# Editing a nanobody against a Methylovulum transporter

The surface this nanobody covers on its target, a transporter from Methylovulum, consists of β-strands, neighboring loops and part of a helix. It mixes hydrophobic and charged side chains with exposed backbone.

The target sequence, possibly a single domain of the protein, is: MNTSEVNGHNQIKGKIRTIHTRDVLSEIELDTAAGIITSIITTSSLKTLGLAVGQEAVALVKTTQFALAKP

The starting nanobody is: QVQLVESGGGLVQAGGSLRLSCAASRRSSILLQMAWFRQAPGKEREFVAKILFLSGSTTYGDSVKGRFTISRDNAEYLVYLQMDSLKPEDTAVYYCAAGETETYEVGEEEFDYWGQGTQVTVSS

The two are predicted to dock like this:
Amino acid sequence: MNTSEVNGHNQIKGKIRTIHTRDVLSEIELDTAAGIITSIITTSSLKTLGLAVGQEAVALVKTTQFALAKP
Amino acid sequence: QVQLVESGGGLVQAGGSLRLSCAASRRSSILLQMAWFRQAPGKEREFVAKILFLSGSTTYGDSVKGRFTISRDNAEYLVYLQMDSLKPEDTAVYYCAAGETETYEVGEEEFDYWGQGTQVTVSS
């Protein structure tokens, strides 16, 4: 594995199920094949991206944030 | 703190029409959904209609589908409930509700702010 792959992002596609907004931060639930994934973004980013319930979206997760465990 | 003000309630004959309005009079929060609920005497409060502000989607209770229409003013936190083909069983206090969460769920727990209610009476 080269160093660029260690710093890459995984892409998880889903549909926005819930948006709960606060003054600075917004919480978004993304319904994916792997289950419900929660993302916290700035409220300004929510507005700039034009996100809404029912839209398709892609969660970006750094490869270094995944861990593997044996059952 | 958000304050919701309902208007447009009153007495109407069966088969008639009425339009309710709800406005957020003071806003320090971002609202993402608004809805109407109603409560007849001796009954639990029931969901009537909801509009989502980001998606624009609308949802209706089964007893009012095809007769009631929820809509909003594009520039404001102002929603309307157009009630057509009114029946005596539509008699209730109608409450406006608003929330900072956009969701398809329609339970009362999904709303953070509630109006005082406006009486709608449908005579036969």
């Amino acid at each position: 594995m080269n160093t660029s792959e260690v710093n890459g992002h995984n892409q998880i596609k889903g549909k926005i199920r819930t948006i709960h907004t606060r003054d600075v931060l917004s919480e978004i639930e993304l319904d994916t094949a792997a289950g419900i994934i929660t993302s916290i973004i700035t409220t300004s980013s929510l507005k700039t991206l034009g996100l809404a319930v029912g839209q398709e979206a892609v969660a970006l997760v750094k490869t270094t944030q995944f861990a593997l465990a044996k059952p | 703190q958000v304050q919701l003000v309902e208007s447009g309630g009153g007495l109407v004959q069966a088969g008639g029409s009425l339009r309710l309005s709800c406005a957020a009079s003071r806003r320090s929060s971002i609202l993402l959904q608004m809805a109407w609920f109603r409560q007849a005497p001796g009954k639990e409060r029931e969901f009537v209609a909801k509009i989502l502000f980001l998606s624009g989607s609308t949802t209706y209770g089964d007893s009012v589908k095809g007769r009631f229409t929820i809509s909003r003013d594009n520039a404001e936190y102002l929603v309307y409930l157009q009630m057509d083909s009114l029946k005596p069983e539509d008699t209730a206090v109608y409450y406006c509700a608003a929330g900072e969460t956009e969701t398809y769920e329609v339970g009362e727990e999904e709303f953070d702010y509630w109006g005082q209610g406006t009486q709608v009476t449908v005579s036969s």

All structures and binding outcomes here are computed predictions, not measurements. Each step edits the incumbent, the best design so far, which is replaced only when a variant ranks higher. Residues are numbered sequentially along each chain, without an antibody numbering scheme.

## Step 1: L52F and S55V

Together, the CDR2 edits L52F and S55V rank lower than the start. Both add hydrophobic bulk, but neither design is placed reliably on the target, so contacts cannot explain the result.

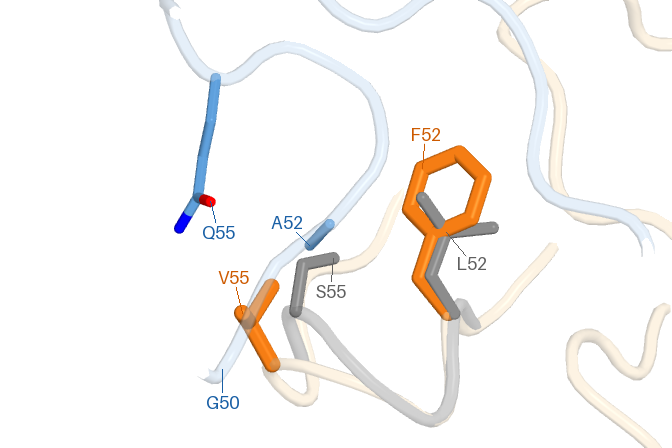
L52F and S55V near target G50, A52 and Q55 (blue), with old side chains gray, new ones orange and the old binder overlaid on the new pose. Here and below, any dashes link polar atoms that lie close in one sampled model; the text goes by what most predictions agree on, which may be fewer bonds.

## Step 2: E102F

E102F, in CDR3, is computed to be unfavorable. An aromatic ring replaces a carboxylate, again with no dependable structure to interpret.

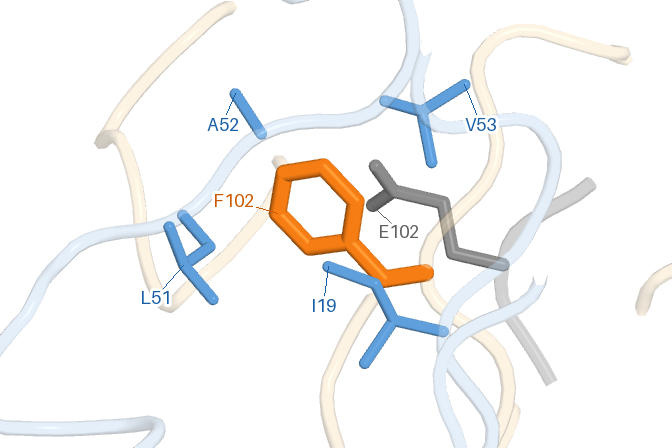
E102F beside target I19, L51, A52 and V53.

## Step 3: I30R and T101R

With I30R in CDR1 and T101R in CDR3, the modelled interface improves, and this variant becomes the incumbent. A credible pose emerges: binder R30 forms a salt bridge with target D23, while binder R101 lies against target T18 and H20. Arginine offers both a charge and a long packing surface, although neither edit can be credited separately.

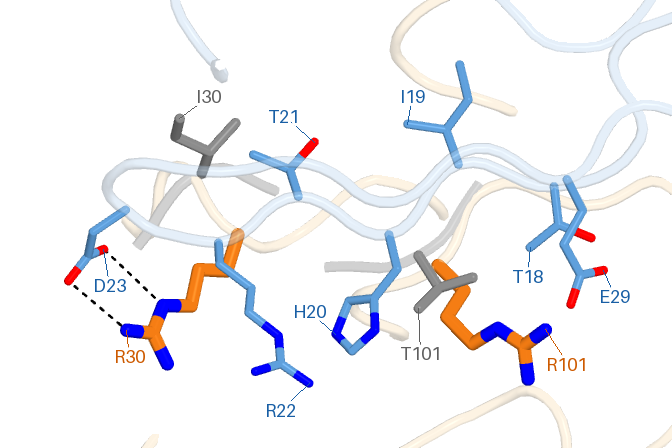
I30R and T101R with target T18, H20, D23 and their neighbors.

## Step 4: E102L

E102L ranks far lower. In the incumbent, binder E102 makes a main-chain hydrogen bond with target I19, rests against target V53 and hydrogen-bonds to that valine's backbone. Leucine leaves the pose uncertain, perhaps because its side chain cannot make polar contacts.

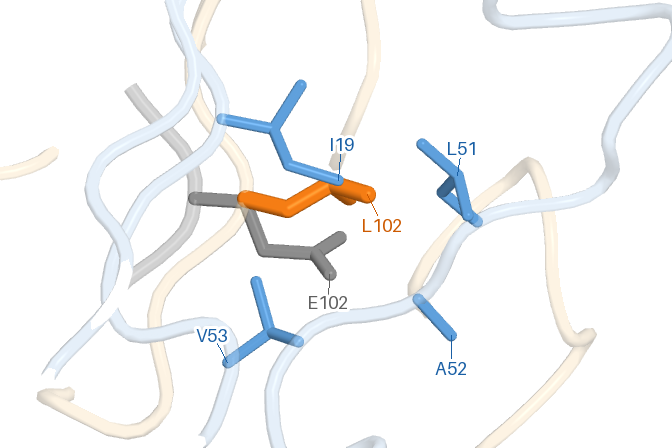
E102L among target I19, L51, A52 and V53.

## Step 5: S55L

The CDR2 edit S55L leaves the ranking about the same and is not kept. Serine grazes target A52 and V53, whereas leucine packs against A52. Binder T103 gains hydrogen bonds to target R17 and T18, but losses may offset them, including binder L32's packing with target I19 and binder L54's with target A52.

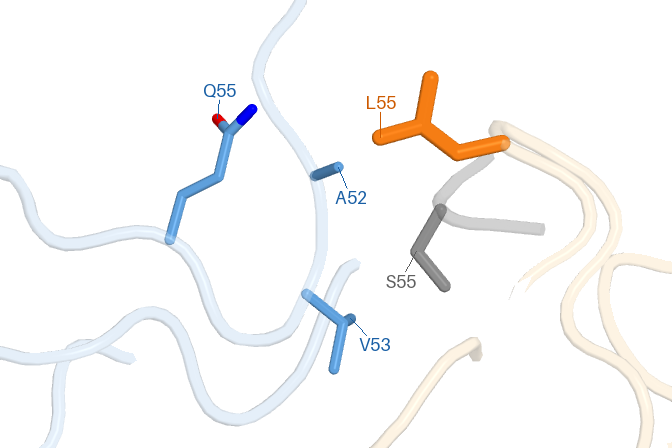
S55L near target A52, V53 and Q55.

## Step 6: Y104G

Y104G, in CDR3, is predicted to destabilize the complex. The tyrosine lies against target V53 and G54, and with glycine no reliable pose remains. Lost packing and a more flexible loop are both plausible causes.

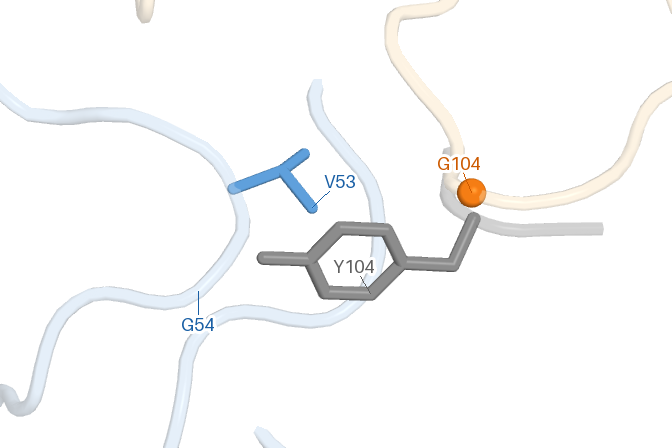
Y104G beside target V53 and G54.

## Step 7: L52W

The modelled interface deteriorates with L52W in CDR2. Leucine only brushes target V53, and the tryptophan variant cannot be placed with confidence. A light contact does not necessarily mean there is room for a large ring.

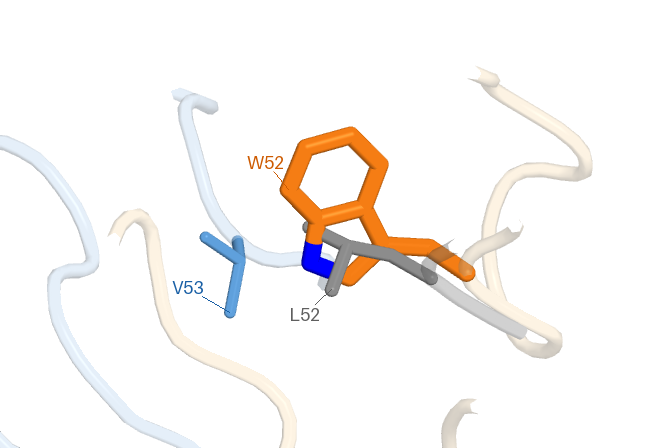
L52W next to target V53.

## Step 8: Y104L

Y104L ranks lower. Tyrosine's contacts with target V53 and G54 give way to an uncertain pose, as with glycine, suggesting that hydrophobicity alone cannot replace its ring or hydroxyl.

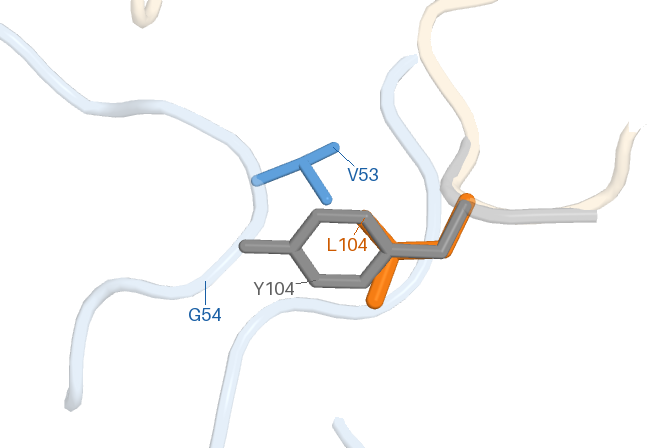
Y104L with target V53 and G54.

## Step 9: E105D

E105D, in CDR3, is computed to be roughly neutral, so the incumbent stays. Both acids make only marginal contact with target R17, and shortening the side chain preserves its charge.

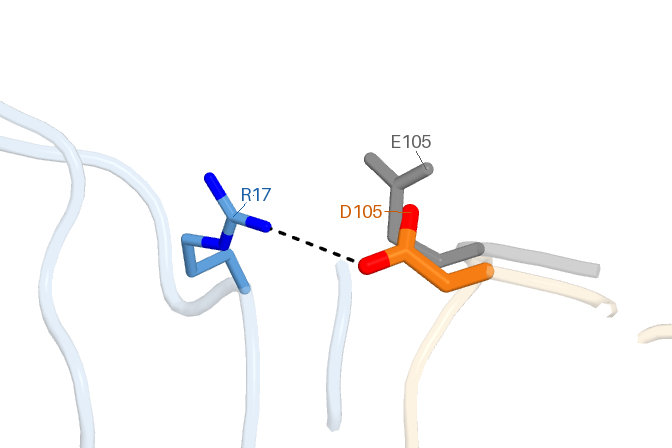
E105D near target R17.

## Step 10: E102M

E102M is predicted to destabilize the complex greatly. Glutamate's contacts with target I19 and V53 are replaced by no trustworthy arrangement. Methionine is similarly long and flexible, which points to the missing carboxylate.

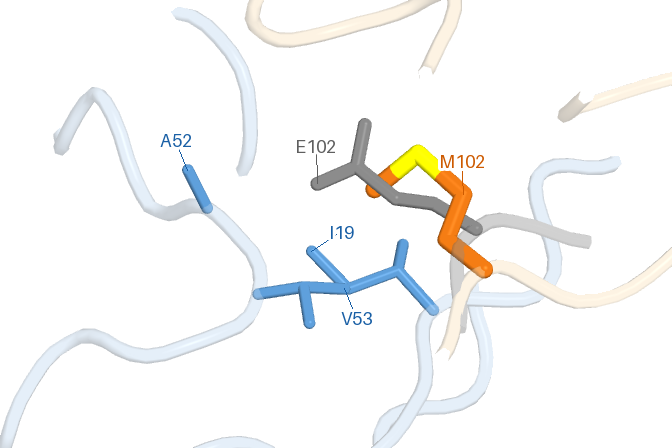
E102M beside target I19, A52 and V53.

## Step 11: R101N

The CDR3 edit R101N is computed to be unfavorable. Arginine extends along target T18 and H20, while asparagine, possibly too short to do so, leaves the binder's placement in doubt. Since binder R30 is still present, R101 appears to matter in itself.

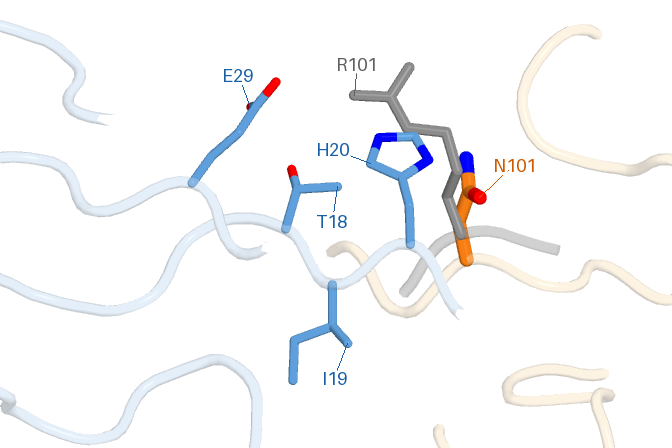
R101N with target T18, I19, H20 and E29.

## Step 12: T103D

T103D, in CDR3, ranks about level with the incumbent and is set aside. Either residue skims target R17, T18 and V53. Packing is lost between binder R101 and target T18, and between binder Y104 and target G54, at no evident cost.

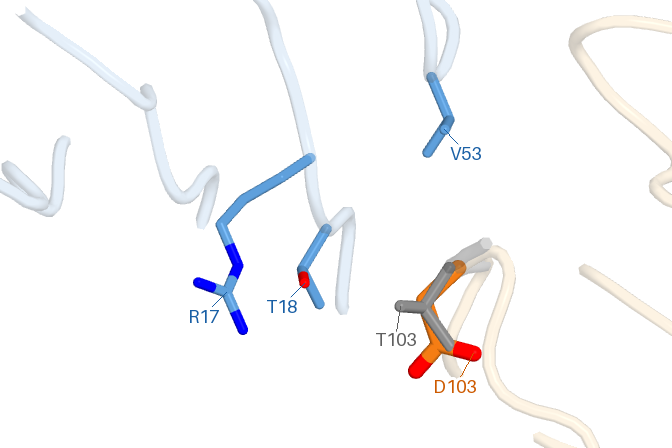
T103D near target R17, T18 and V53.

## Step 13: E102Q

With E102Q, the modelled interface deteriorates. Glutamine keeps glutamate's shape and can hydrogen-bond, yet the pose against target I19 and V53 becomes unreliable. The setback is smaller than with leucine or methionine, suggesting that polarity and negative charge both contribute.

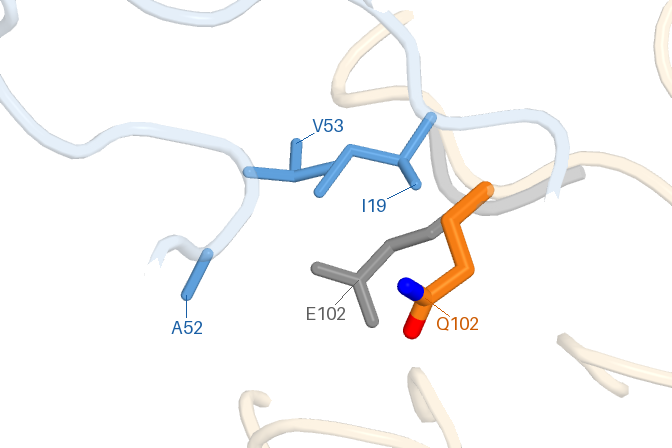
E102Q among target I19, A52 and V53.

## Step 14: L32N

L32N, in CDR1, ranks higher and is carried forward. Leucine packs against target I19, whereas asparagine scarcely reaches target T21, so the benefit may be indirect. Binder R101 gains a salt bridge with target E27, binder E102 now packs against target I19, and binder T103 hydrogen-bonds to the backbone of target R17.

These gains apparently outweigh the loss of binder R30's salt bridge with target D23, binder L54's packing with target A52 and binder E102's hydrogen bond to target V53. That last bond therefore cannot fully explain the preference for glutamate.

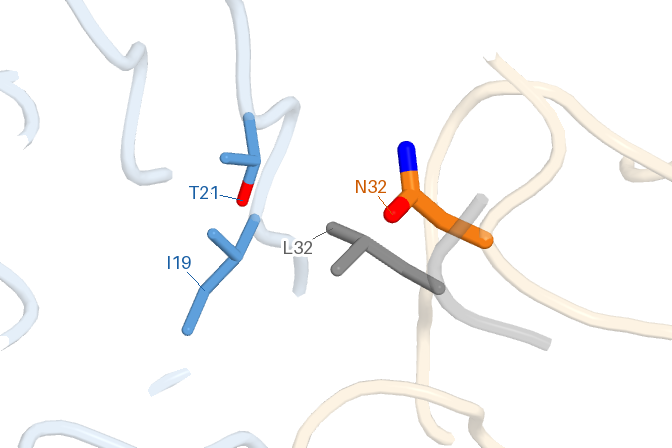
L32N beside target I19 and T21.

## Step 15: T103K

T103K is predicted to destabilize the complex. Lysine keeps threonine's packing against target T18 but loses its hydrogen bonds to that residue and to the backbone of target R17, probably because it lacks a short-reaching polar group. Binder L52 and E102 also lose packing with target V53, though binder L54 and Y104 gain contacts.

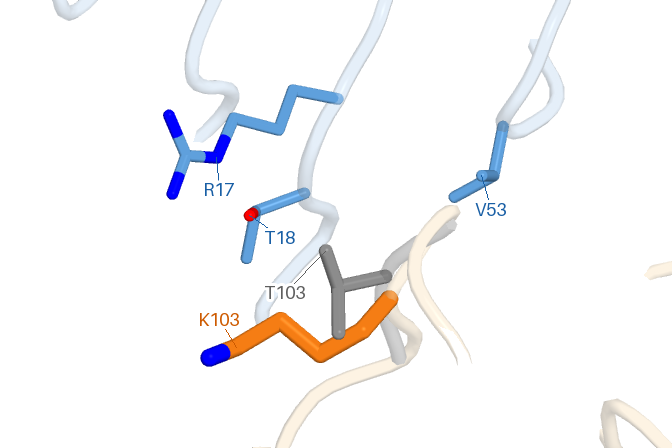
T103K with target R17, T18 and V53.

## Step 16: N32S and E102Y

Combining N32S in CDR1 with E102Y in CDR3 is computed to be highly unfavorable. In the incumbent, binder N32 grazes target T21 and binder E102 engages target I19 and V53; the variant has no dependable pose. Earlier steps cast suspicion on E102Y, but the effects are not separated here.

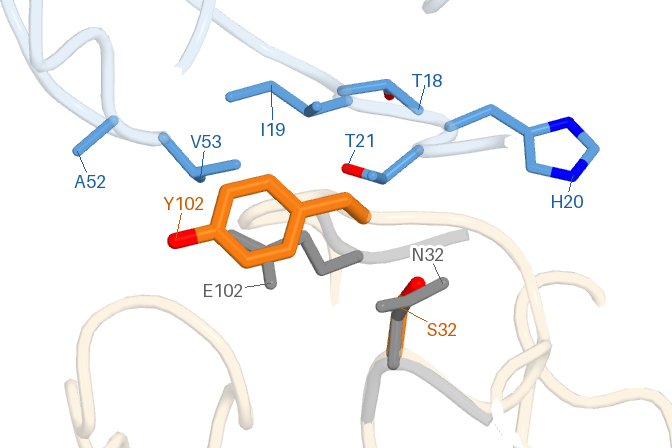
N32S and E102Y, overlaid on the earlier design's pose, near target I19, T21 and V53.

## Step 17: S55A

S55A makes little difference to the ranking and is not retained. Alanine, like serine, hardly reaches target A52. Binder R101's salt bridge with target E27 and binder E102's packing with target I19 disappear without a clear penalty, which the contacts do not explain.

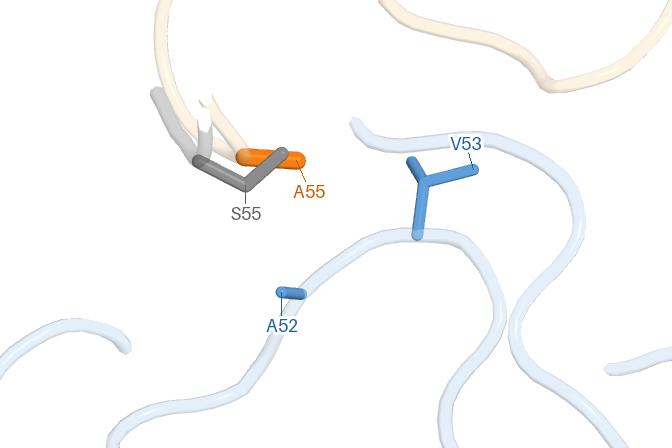
S55A near target A52 and V53.

## Step 18: S55W

With S55W, the modelled interface improves greatly, giving a new incumbent. Where serine only brushes target A52, tryptophan spreads across target K47, G50 and A52 and hydrogen-bonds to the backbone of target L51. Its indole combines a broad face with an NH donor, which may explain why it helps where leucine and alanine do not.

Binder L54 also gains packing with the target helix at L46 and K47, and binder N32 hydrogen-bonds to the backbone of target T21. Binder T103 gives up its hydrogen bond to target T18.

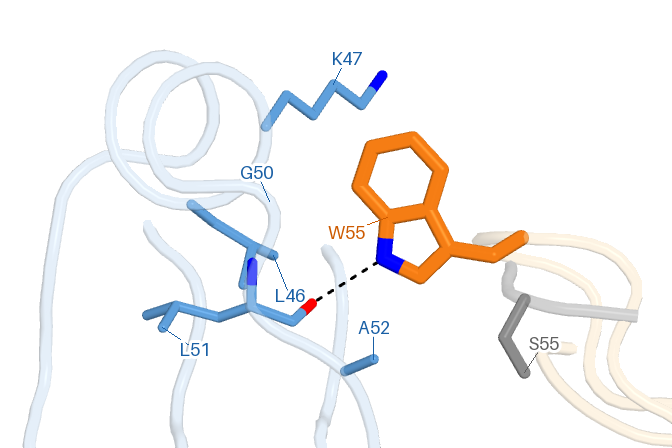
S55W with target L46, K47, G50, L51 and A52.

## Step 19: L54R and Y104I

L54R in CDR2 and Y104I in CDR3 together rank far lower. Binder L54 packs against target I19, L46 and K47; arginine retains only L46, adding a hydrogen bond to the backbone of target L51. Binder Y104 by now covers target K15, I16, R17 and V53 and hydrogen-bonds to target D31. Isoleucine preserves a main-chain bond with target R17 but loses target K15, I16 and D31.

Binder N32, W55 and R101 lose contacts too. Reduced packing is a likely cause, though each edit's share is unknown.

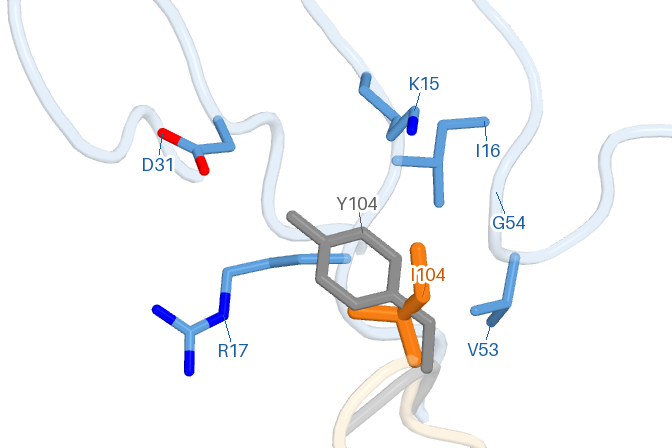
Y104I among target K15, I16, R17, D31 and V53.

## The resulting design

The best design is the incumbent from step 18, carrying I30R, L32N, S55W and T101R. It ranks far higher than the start, and its interface is predicted with moderate confidence.

Its sequence is: QVQLVESGGGLVQAGGSLRLSCAASRRSSRLNQMAWFRQAPGKEREFVAKILFLWGSTTYGDSVKGRFTISRDNAEYLVYLQMDSLKPEDTAVYYCAAGERETYEVGEEEFDYWGQGTQVTVSS

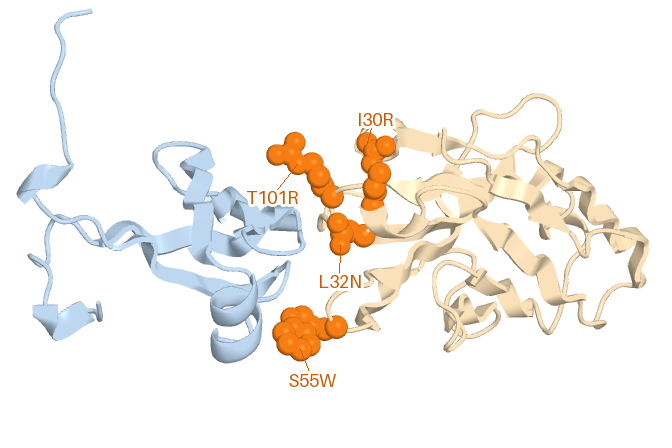
The whole final complex, with the target pale blue, the binder pale orange and side chains that differ from the start as orange spheres.

## What this target wants from a binder

The predictions favor a CDR3 that pairs with the target strand, through main-chain hydrogen bonds from binder E102 and Y104 to target I19 and R17. They prefer arginine at binder position 101, reaching target T18, H20 and E27, then glutamate at 102, a short polar residue at 103 and tyrosine at 104. Binder E105 and E110 add salt bridges with target R17, although E110 is never varied.

In CDR2, they favor tryptophan at 55 against the target's helix and loop, supported by leucines at 52 and 54. In CDR1, asparagine is preferred to leucine at 32, while R30 makes no final contact and its value is unresolved.

The predictions argue most consistently against replacing binder E102, especially with a hydrophobic residue. They also disfavor shrinking binder R101 or Y104, and placing lysine at 103 or tryptophan at 52.